Target, an ASCH domain-containing protein from Nostocales: MKAISLWQPWASLIPLGMKQVETRHWSTRYKGDLLICSARRDNSSQETYFYEVVKPINPKLTYNDFPFGMAVAVVNLKNCLLMTNELISKQTSLEISLGLWEVGRYAWMFDNIRPIKPFEVIGRQGLFEVNFNG

Starting binder, a nanobody of 122 residues: QVQLQESGGGLVQAGGSLRLSCAVSGSDFRLLRVDWYRQAPGKQRELVASLILGIFTNYADSVKGRFTITRDNAKNTVYLQMNSLKPEDTAVYYCHALVAFDEESTYLEKYWGQGTQVTVSS

Co-folded model of the target and the binder:
Amino acid sequence: MKAISLWQPWASLIPLGMKQVETRHWSTRYKGDLLICSARRDNSSQETYFYEVVKPINPKLTYNDFPFGMAVAVVNLKNCLLMTNELISKQTSLEISLGLWEVGRYAWMFDNIRPIKPFEVIGRQGLFEVNFNG
Amino acid sequence: QVQLQESGGGLVQAGGSLRLSCAVSGSDFRLLRVDWYRQAPGKQRELVASLILGIFTNYADSVKGRFTITRDNAKNTVYLQMNSLKPEDTAVYYCHALVAFDEESTYLEKYWGQGTQVTVSS
Repeated sequence: MKAISLWQPWASLIPLGMKQVETRHWSTRYKGDLLICSARRDNSSQETYFYEVVKPINPKLTYNDFPFGMAVAVVNLKNCLLMTNELISKQTSLEISLGLWEVGRYAWMFDNIRPIKPFEVIGRQGLFEVNFNG
Repeated sequence: QVQLQESGGGLVQAGGSLRLSCAVSGSDFRLLRVDWYRQAPGKQRELVASLILGIFTNYADSVKGRFTITRDNAKNTVYLQMNSLKPEDTAVYYCHALVAFDEESTYLEKYWGQGTQVTVSS
């Protein structure tokens, strides 16, 4: 299965339903099942962002419950779209705040988001393969 | 760097209204969260209102329905509209902000304003 990595807490915001679009400076022609993985990186700024921004919106979460270095969801990658002023203007304020939305970047549009039991993944930069038949 | 400047405090009679402003100035920053705190004489500083990601609002129970936090995105200015003021609202009001200096939100800092006095007479 094709996979991408995100830093926590943003990786887990996808299976939590807060985040449905990933923003990147690069694109793919691939469509279909995509494995969402959390990177191993865990620093004080990620924890600050969680407690100051994420937790007030999701009071039952704790930072220590987030999986790091793991696959956390399967999504359907529906489209990878070039960002234009028109596309940006159609996004919710929440989606805008959770990514980097600038003309010339790419919006990776997800649907059919399926949380999974987390399992360890050695993450790579870009789009990579994981042996998983979800 | 970022600086916060509160304004709009003053003396008002009970039942009256005031609007506080928090102007956030600086370069190459994003506002992730803005809070209003207040501190009455002899009391601990308390959270009054929060605006998170410009969307989600939270209020202390003592001010719900009377106070409203809003943002002017064009000016990086956050407002606290205070209606139906009571003598127990008398305090110094402080603006507090969580700011990101990078696109990935990995360089975060917190800033306080100097405070503005609100006095509500009976």

The site on the target was largely helical, taking in S45 to I57 and S93 to L98, with W7, W10 and the loop from G99 to E102 alongside. Numbering runs sequentially along each chain, not by an antibody scheme. None of these binders was made or assayed, and all structures and binding effects are computed predictions.

The first edit was I to L at position 55, in CDR2, where isoleucine lay against the target's S93 and L94. It appeared to have no effect on predicted binding, and the starting design remained the running best. Leucine kept the same partners, suggesting little preference between the isomers.

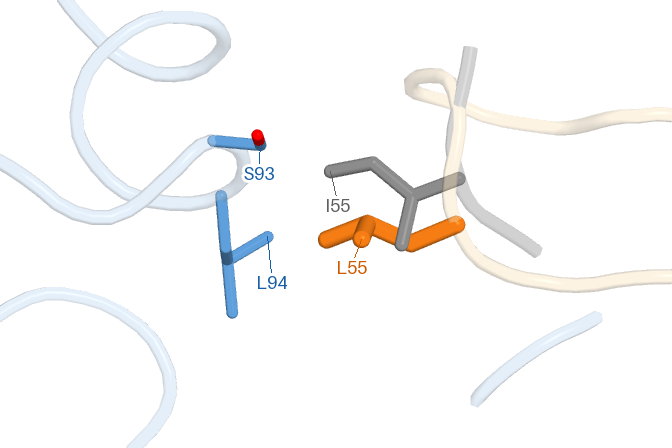
I to L at position 55 beside the target's S93 and L94, with the old side chain gray, the new one orange and target residues blue. These views use one predicted model apiece and draw its polar contacts as dashes; some don't hold up in repeat predictions, and the text doesn't count them.

The next variant combined L to W at position 53, F to M at 56 and K to R at 110. The old residues touched the target's V53 and S97, I57 and L94, and E52, respectively. It was predicted to be much the weaker binder. Tryptophan spread from Y49 to L98 on the target, methionine traded L94 for P56, and arginine kept the salt bridge to E52. Crowding by tryptophan was possible, but no edit could be singled out.

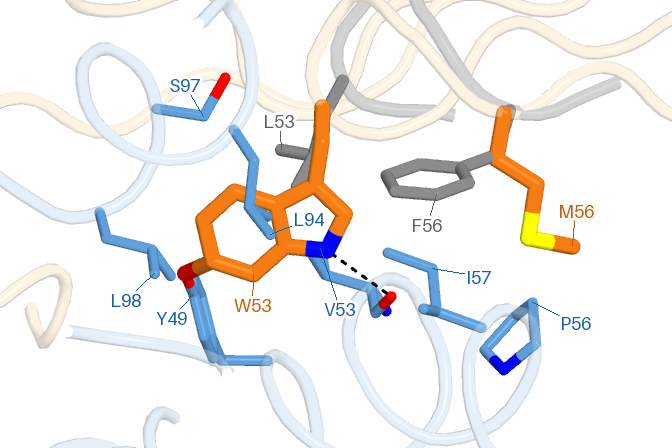
L to W at 53 and F to M at 56, with the target's Y49, V53, P56, I57, L94, S97 and L98.

E to L at position 103, in CDR3, replaced a glutamate resting on the target's L100. It was expected to strengthen the complex and became the running best. Leucine kept that contact, probably offering a better nonpolar partner while removing a negative charge near the target's E102.

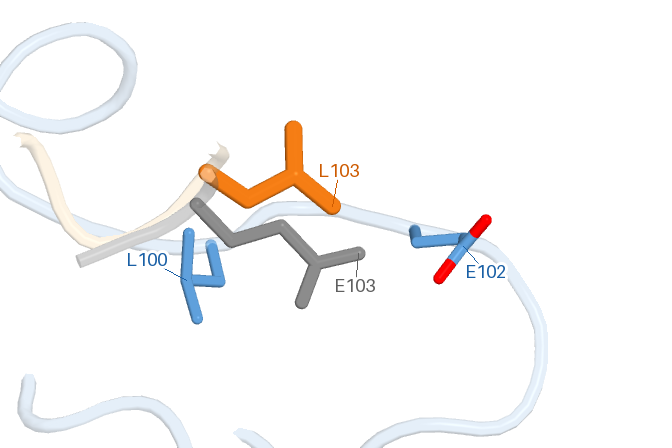
E to L at 103, with the target's L100 and E102.

L to T at position 53 shortened the side chain that met the target's V53 and S97. The models counted it a loss for binding. Threonine retained only S97, and despite new CDR3 contacts, binder F56 left the target's L94 while binder S105 left W10 and Y49. Reduced nonpolar packing probably contributed.

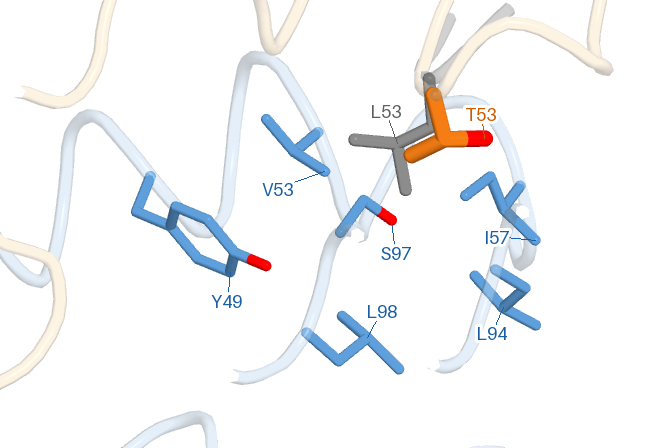
L to T at 53, with the target's Y49, V53, I57, L94, S97 and L98.

I to V at position 55, L to E at 103 and L to I at 108 came together, replacing residues that touched the target's S93 and L94, L100, and T48 and Y49. They appeared to impair predicted binding. Valine lost S93, isoleucine exchanged T48 for S45, and glutamate formed a salt bridge with the target's R105. Undoing the earlier gain at 103 may have accounted for part of the decline.

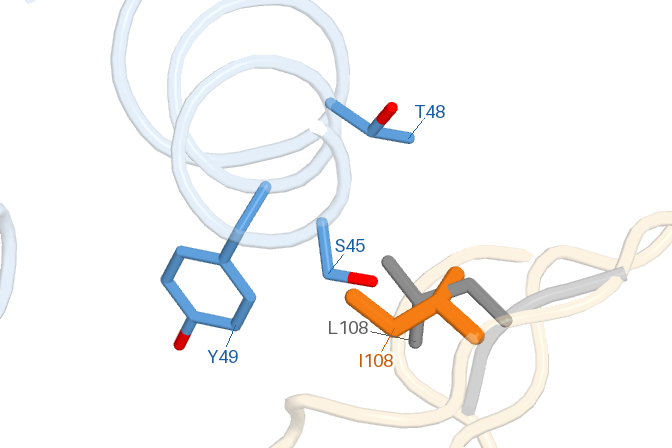
L to I at 108, with the target's S45, T48 and Y49.

Another variant carried I to N at position 55, E to V at 104 and T to Y at 106. I55 had met the target's S93 and L94, E104 had grazed W7 and W10, and T106 had rested on W7 with a backbone hydrogen bond to S45. Its computed binding was far weaker. The binder shifted, asparagine found no lasting partner, and valine only brushed W7. Tyrosine reached both tryptophans, but its bulk may have displaced binder S105, which lost its packing.

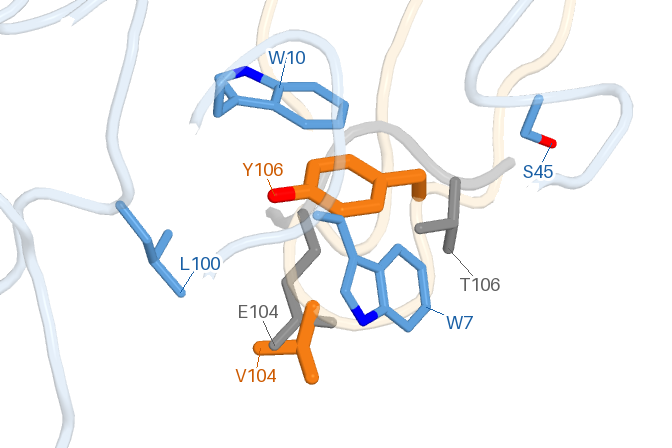
T to Y at 106 and E to V at 104, with the target's W7, W10, S45 and L100.

S to R at position 105 lengthened a residue lying against the target's W10 and Y49. It was expected to strengthen the complex and joined L103 in the running best. Arginine kept both contacts, added the target's L98, and hydrogen-bonded to the backbone of S97, L98 and G99. Binder R30 also reached the G99 backbone. Carbonyls at a helix end are good acceptors for a guanidinium group, which probably explained the gain.

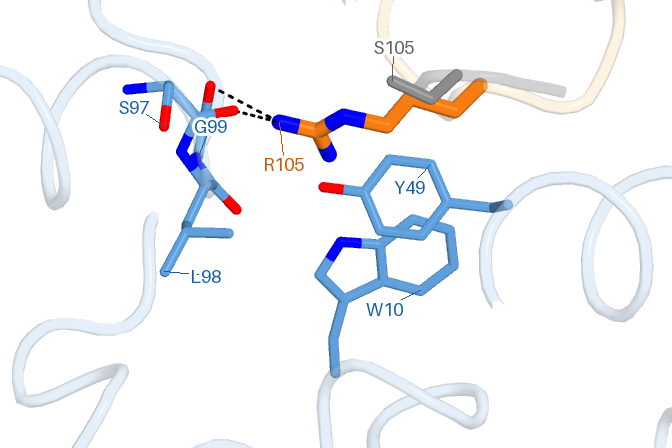
S to R at 105, with the target's W10, Y49, S97, L98 and G99.

R to G at position 33, in CDR1, accompanied I to F at 55 and T to P at 106. R33 had held the target's E52 through packing, a salt bridge and a hydrogen bond to its backbone; I55 touched S93 and L94, and T106 touched W7 and S45. The prediction was a large loss for binding, with no reliable placement of the binder. Losing the grip on E52 was one plausible cause among the three edits.

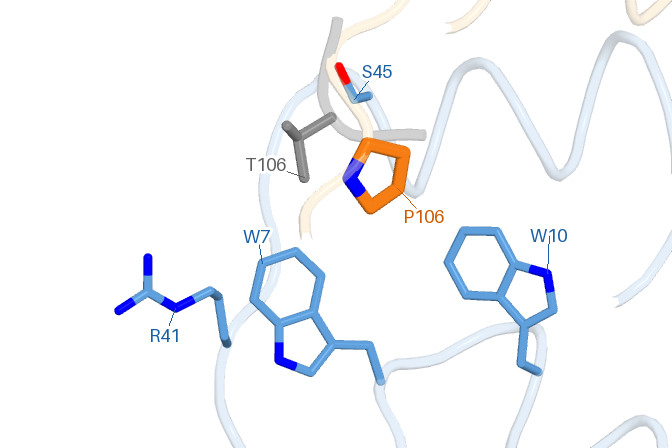
T to P at 106, with the target's W7, W10, R41 and S45.

L to R at position 32, R to N at 33 and F to M at 56 replaced partners of the target's Y49, E52, and I57 and L94, respectively. They appeared to impair predicted binding severely, and the modelled arrangement was uncertain. A positive charge moved one position along may have been no substitute for R33, though the lost nonpolar packing could also have mattered.

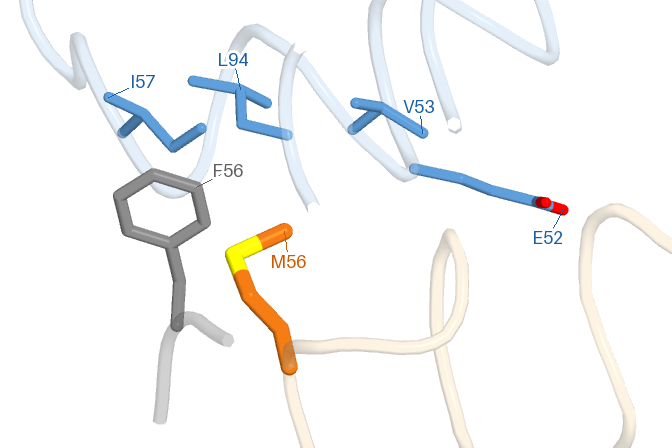
F to M at 56, with the target's E52, V53, I57 and L94.

L to T at position 53 was tried again, now alongside binder R105, with leucine still touching the target's V53 and S97. This variant was modelled as much the weaker binder. Threonine merely skimmed the target's S93, while binder R30, L103 and R105 lost contacts with G99, L100 and S97. Leucine seemed to help seat the neighboring loops in this background.

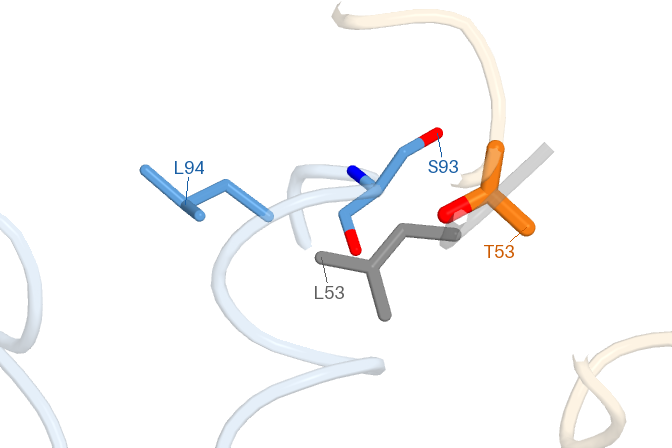
L to T at 53, with the old binder laid onto the new pose and the target's S93 and L94 drawn.

R to P at position 30 came with I to L at 55 and F to I at 56. R30 had hydrogen-bonded to the target's backbone at S97 and G99, while the other two covered S93, L94 and I57. The edits were expected to weaken the complex greatly, and no dependable binding geometry emerged. Because leucine at 55 had been neutral earlier, losing the arginine or the aromatic ring was the likelier cause.

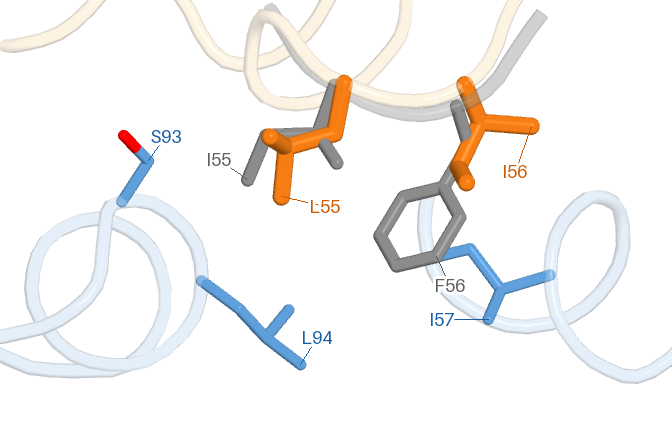
I to L at 55 and F to I at 56, with the target's I57, S93 and L94.

R to P at position 105 replaced the arginine that packed against the target's W10, Y49 and L98 and bonded to the backbone from S97 to G99. It was a predicted loss for binding. Proline still met W10 and Y49 but had no hydrogen-bond donor, the likely shortcoming.

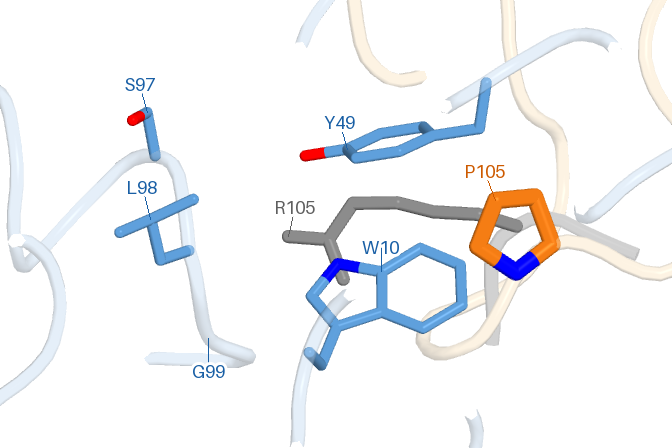
R to P at 105, with the target's W10, Y49, S97, L98 and G99.

Within CDR3, L to G at position 98, E to S at 104 and T to I at 106 altered partners of the target's E52, W7, and W7 and S45, respectively. They appeared to impair computed binding sharply, leaving the binder's position unresolved. Glycine may have loosened the loop, but there were no trustworthy contacts to explain the result.

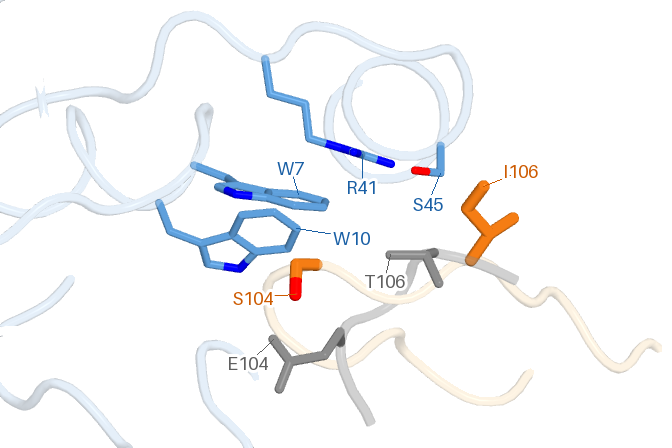
T to I at 106 and E to S at 104, with the target's W7, W10, R41 and S45.

R to Y at position 105 put a ring where arginine had met the target's W10, Y49 and S97 to G99. The variant was predicted to be the weaker binder. Tyrosine retained the aromatic partners and the bond to S97, but its hydroxyl apparently could not replace arginine's bonds to the target's L98 and G99.

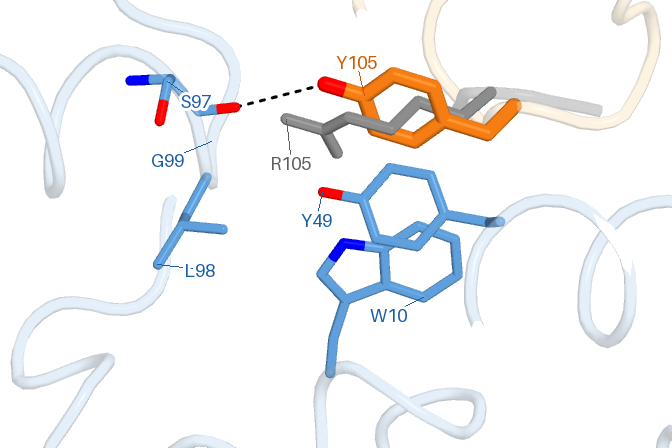
R to Y at 105, with the target's W10, Y49, S97, L98 and G99.

L to I at position 31 was combined with L to T at 53 and I to G at 55. L31 had no lasting target contact, L53 touched the target's V53 and S97, and I55 touched S93 and L94. The combination was expected to strengthen the complex, and all three edits entered the running best. Neither I31 nor G55 made steady contact, but binder T53 and G54 formed backbone hydrogen bonds to the target's S97 and S93. Binder R30 left G99 for L100 and a salt bridge with E102, while binder R105 released S97. Since threonine alone had twice been unfavorable, its companions evidently mattered, perhaps because glycine let CDR2 settle closer.

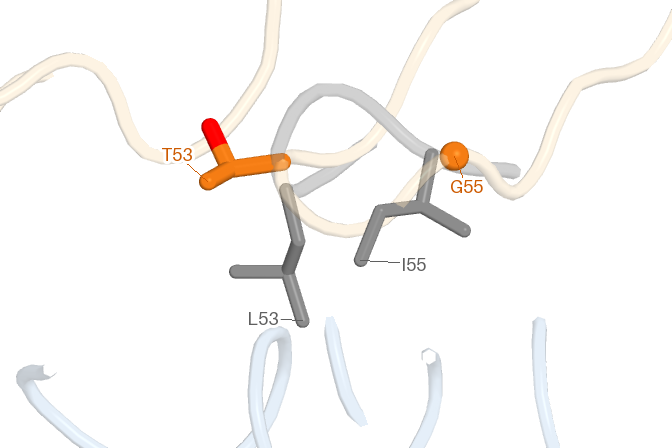
L to T at 53 and I to G at 55, with the old binder laid onto the new pose and no target residue near enough to draw.

Y to G at position 107 removed a ring that only grazed the target's S45. The models read it as a loss for binding. Glycine grazed S45 too, but binder E104 left W7, and T106 lost N43 and Q46. The tyrosine had probably supported the shape of CDR3.

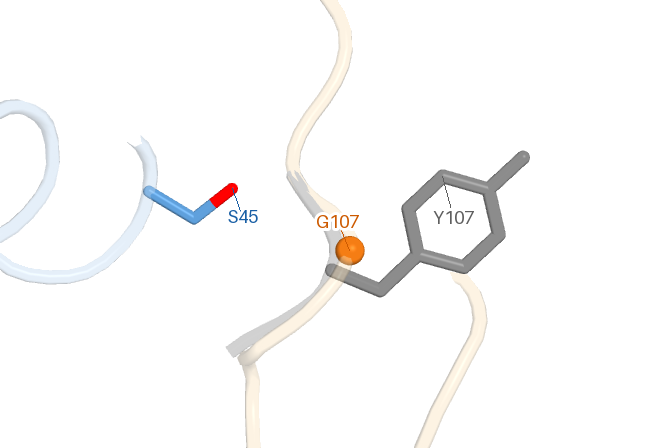
Y to G at 107, with the target's S45.

R to H at position 105 replaced an arginine that now packed against the target's W10 and G99, hydrogen-bonded to Y49 and the backbone of L98 and G99, and lay near the like-charged K19. It appeared to impair predicted binding. Histidine kept only packing with W10 and Y49, and binder T106 and L108 lost backbone bonds. It was probably too short to reach arginine's acceptors.

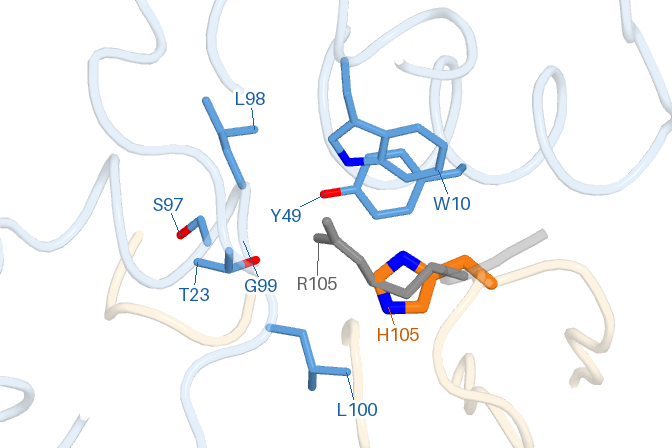
R to H at 105, with the target's W10, T23, Y49, S97, L98, G99 and L100.

R to Y at position 33 exchanged the arginine that gripped the target's E52 by side chain and backbone. The variant was predicted to be far the weaker binder, with no credible docked arrangement. As a lone edit, it implicated R33 directly, most likely because tyrosine could not supply the salt bridge.

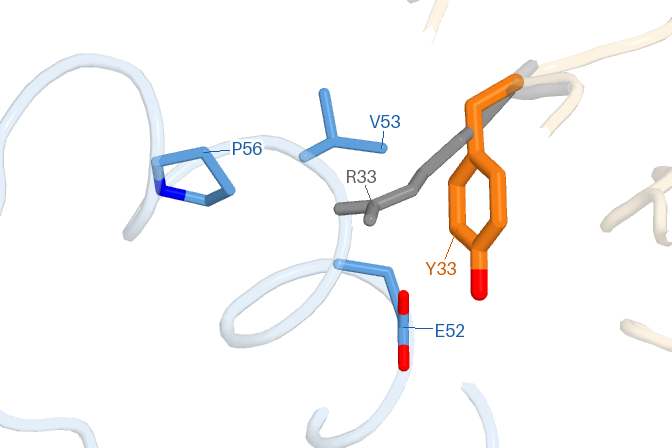
R to Y at 33, with the variant laid onto the earlier design's pose and the target's E52, V53 and P56 drawn.

The best design overall carried I31, T53, G55, L103 and R105. It had a confidently modelled interface and was predicted to bind far better than the start.

Final binder: QVQLQESGGGLVQAGGSLRLSCAVSGSDFRILRVDWYRQAPGKQRELVASLITGGFTNYADSVKGRFTITRDNAKNTVYLQMNSLKPEDTAVYYCHALVAFDLERTYLEKYWGQGTQVTVSS

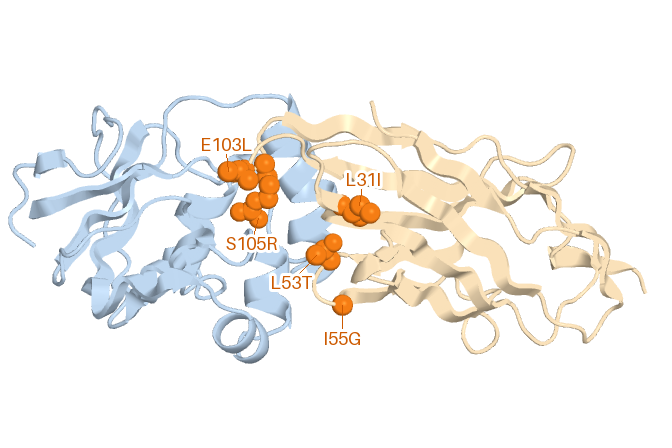
The final complex, with the target pale blue, the binder pale orange and side chains differing from the start as orange spheres.

The predictions favored arginine at binder position 33 against the target's E52, which K110 also engaged, and arginine at 105, long enough to pass W10 and bond to the backbone of L98 and G99. They preferred leucine to glutamate at 103, against the target's L100, and tyrosine to glycine at 107, probably for loop support. Binder R30 paired with the target's E102, F56 covered I57 and L94, and T106 and L108 lay along the stretch from N43 to Y49, although these four were edited only in combinations. At 53, the models favored leucine unless threonine came with G55 and I31, when backbone hydrogen bonds took over from side-chain packing. The changes to avoid, on these predictions, were replacing either arginine at 33 or 105, restoring the acid at 103, stripping the ring from 107, and shrinking 53 on its own.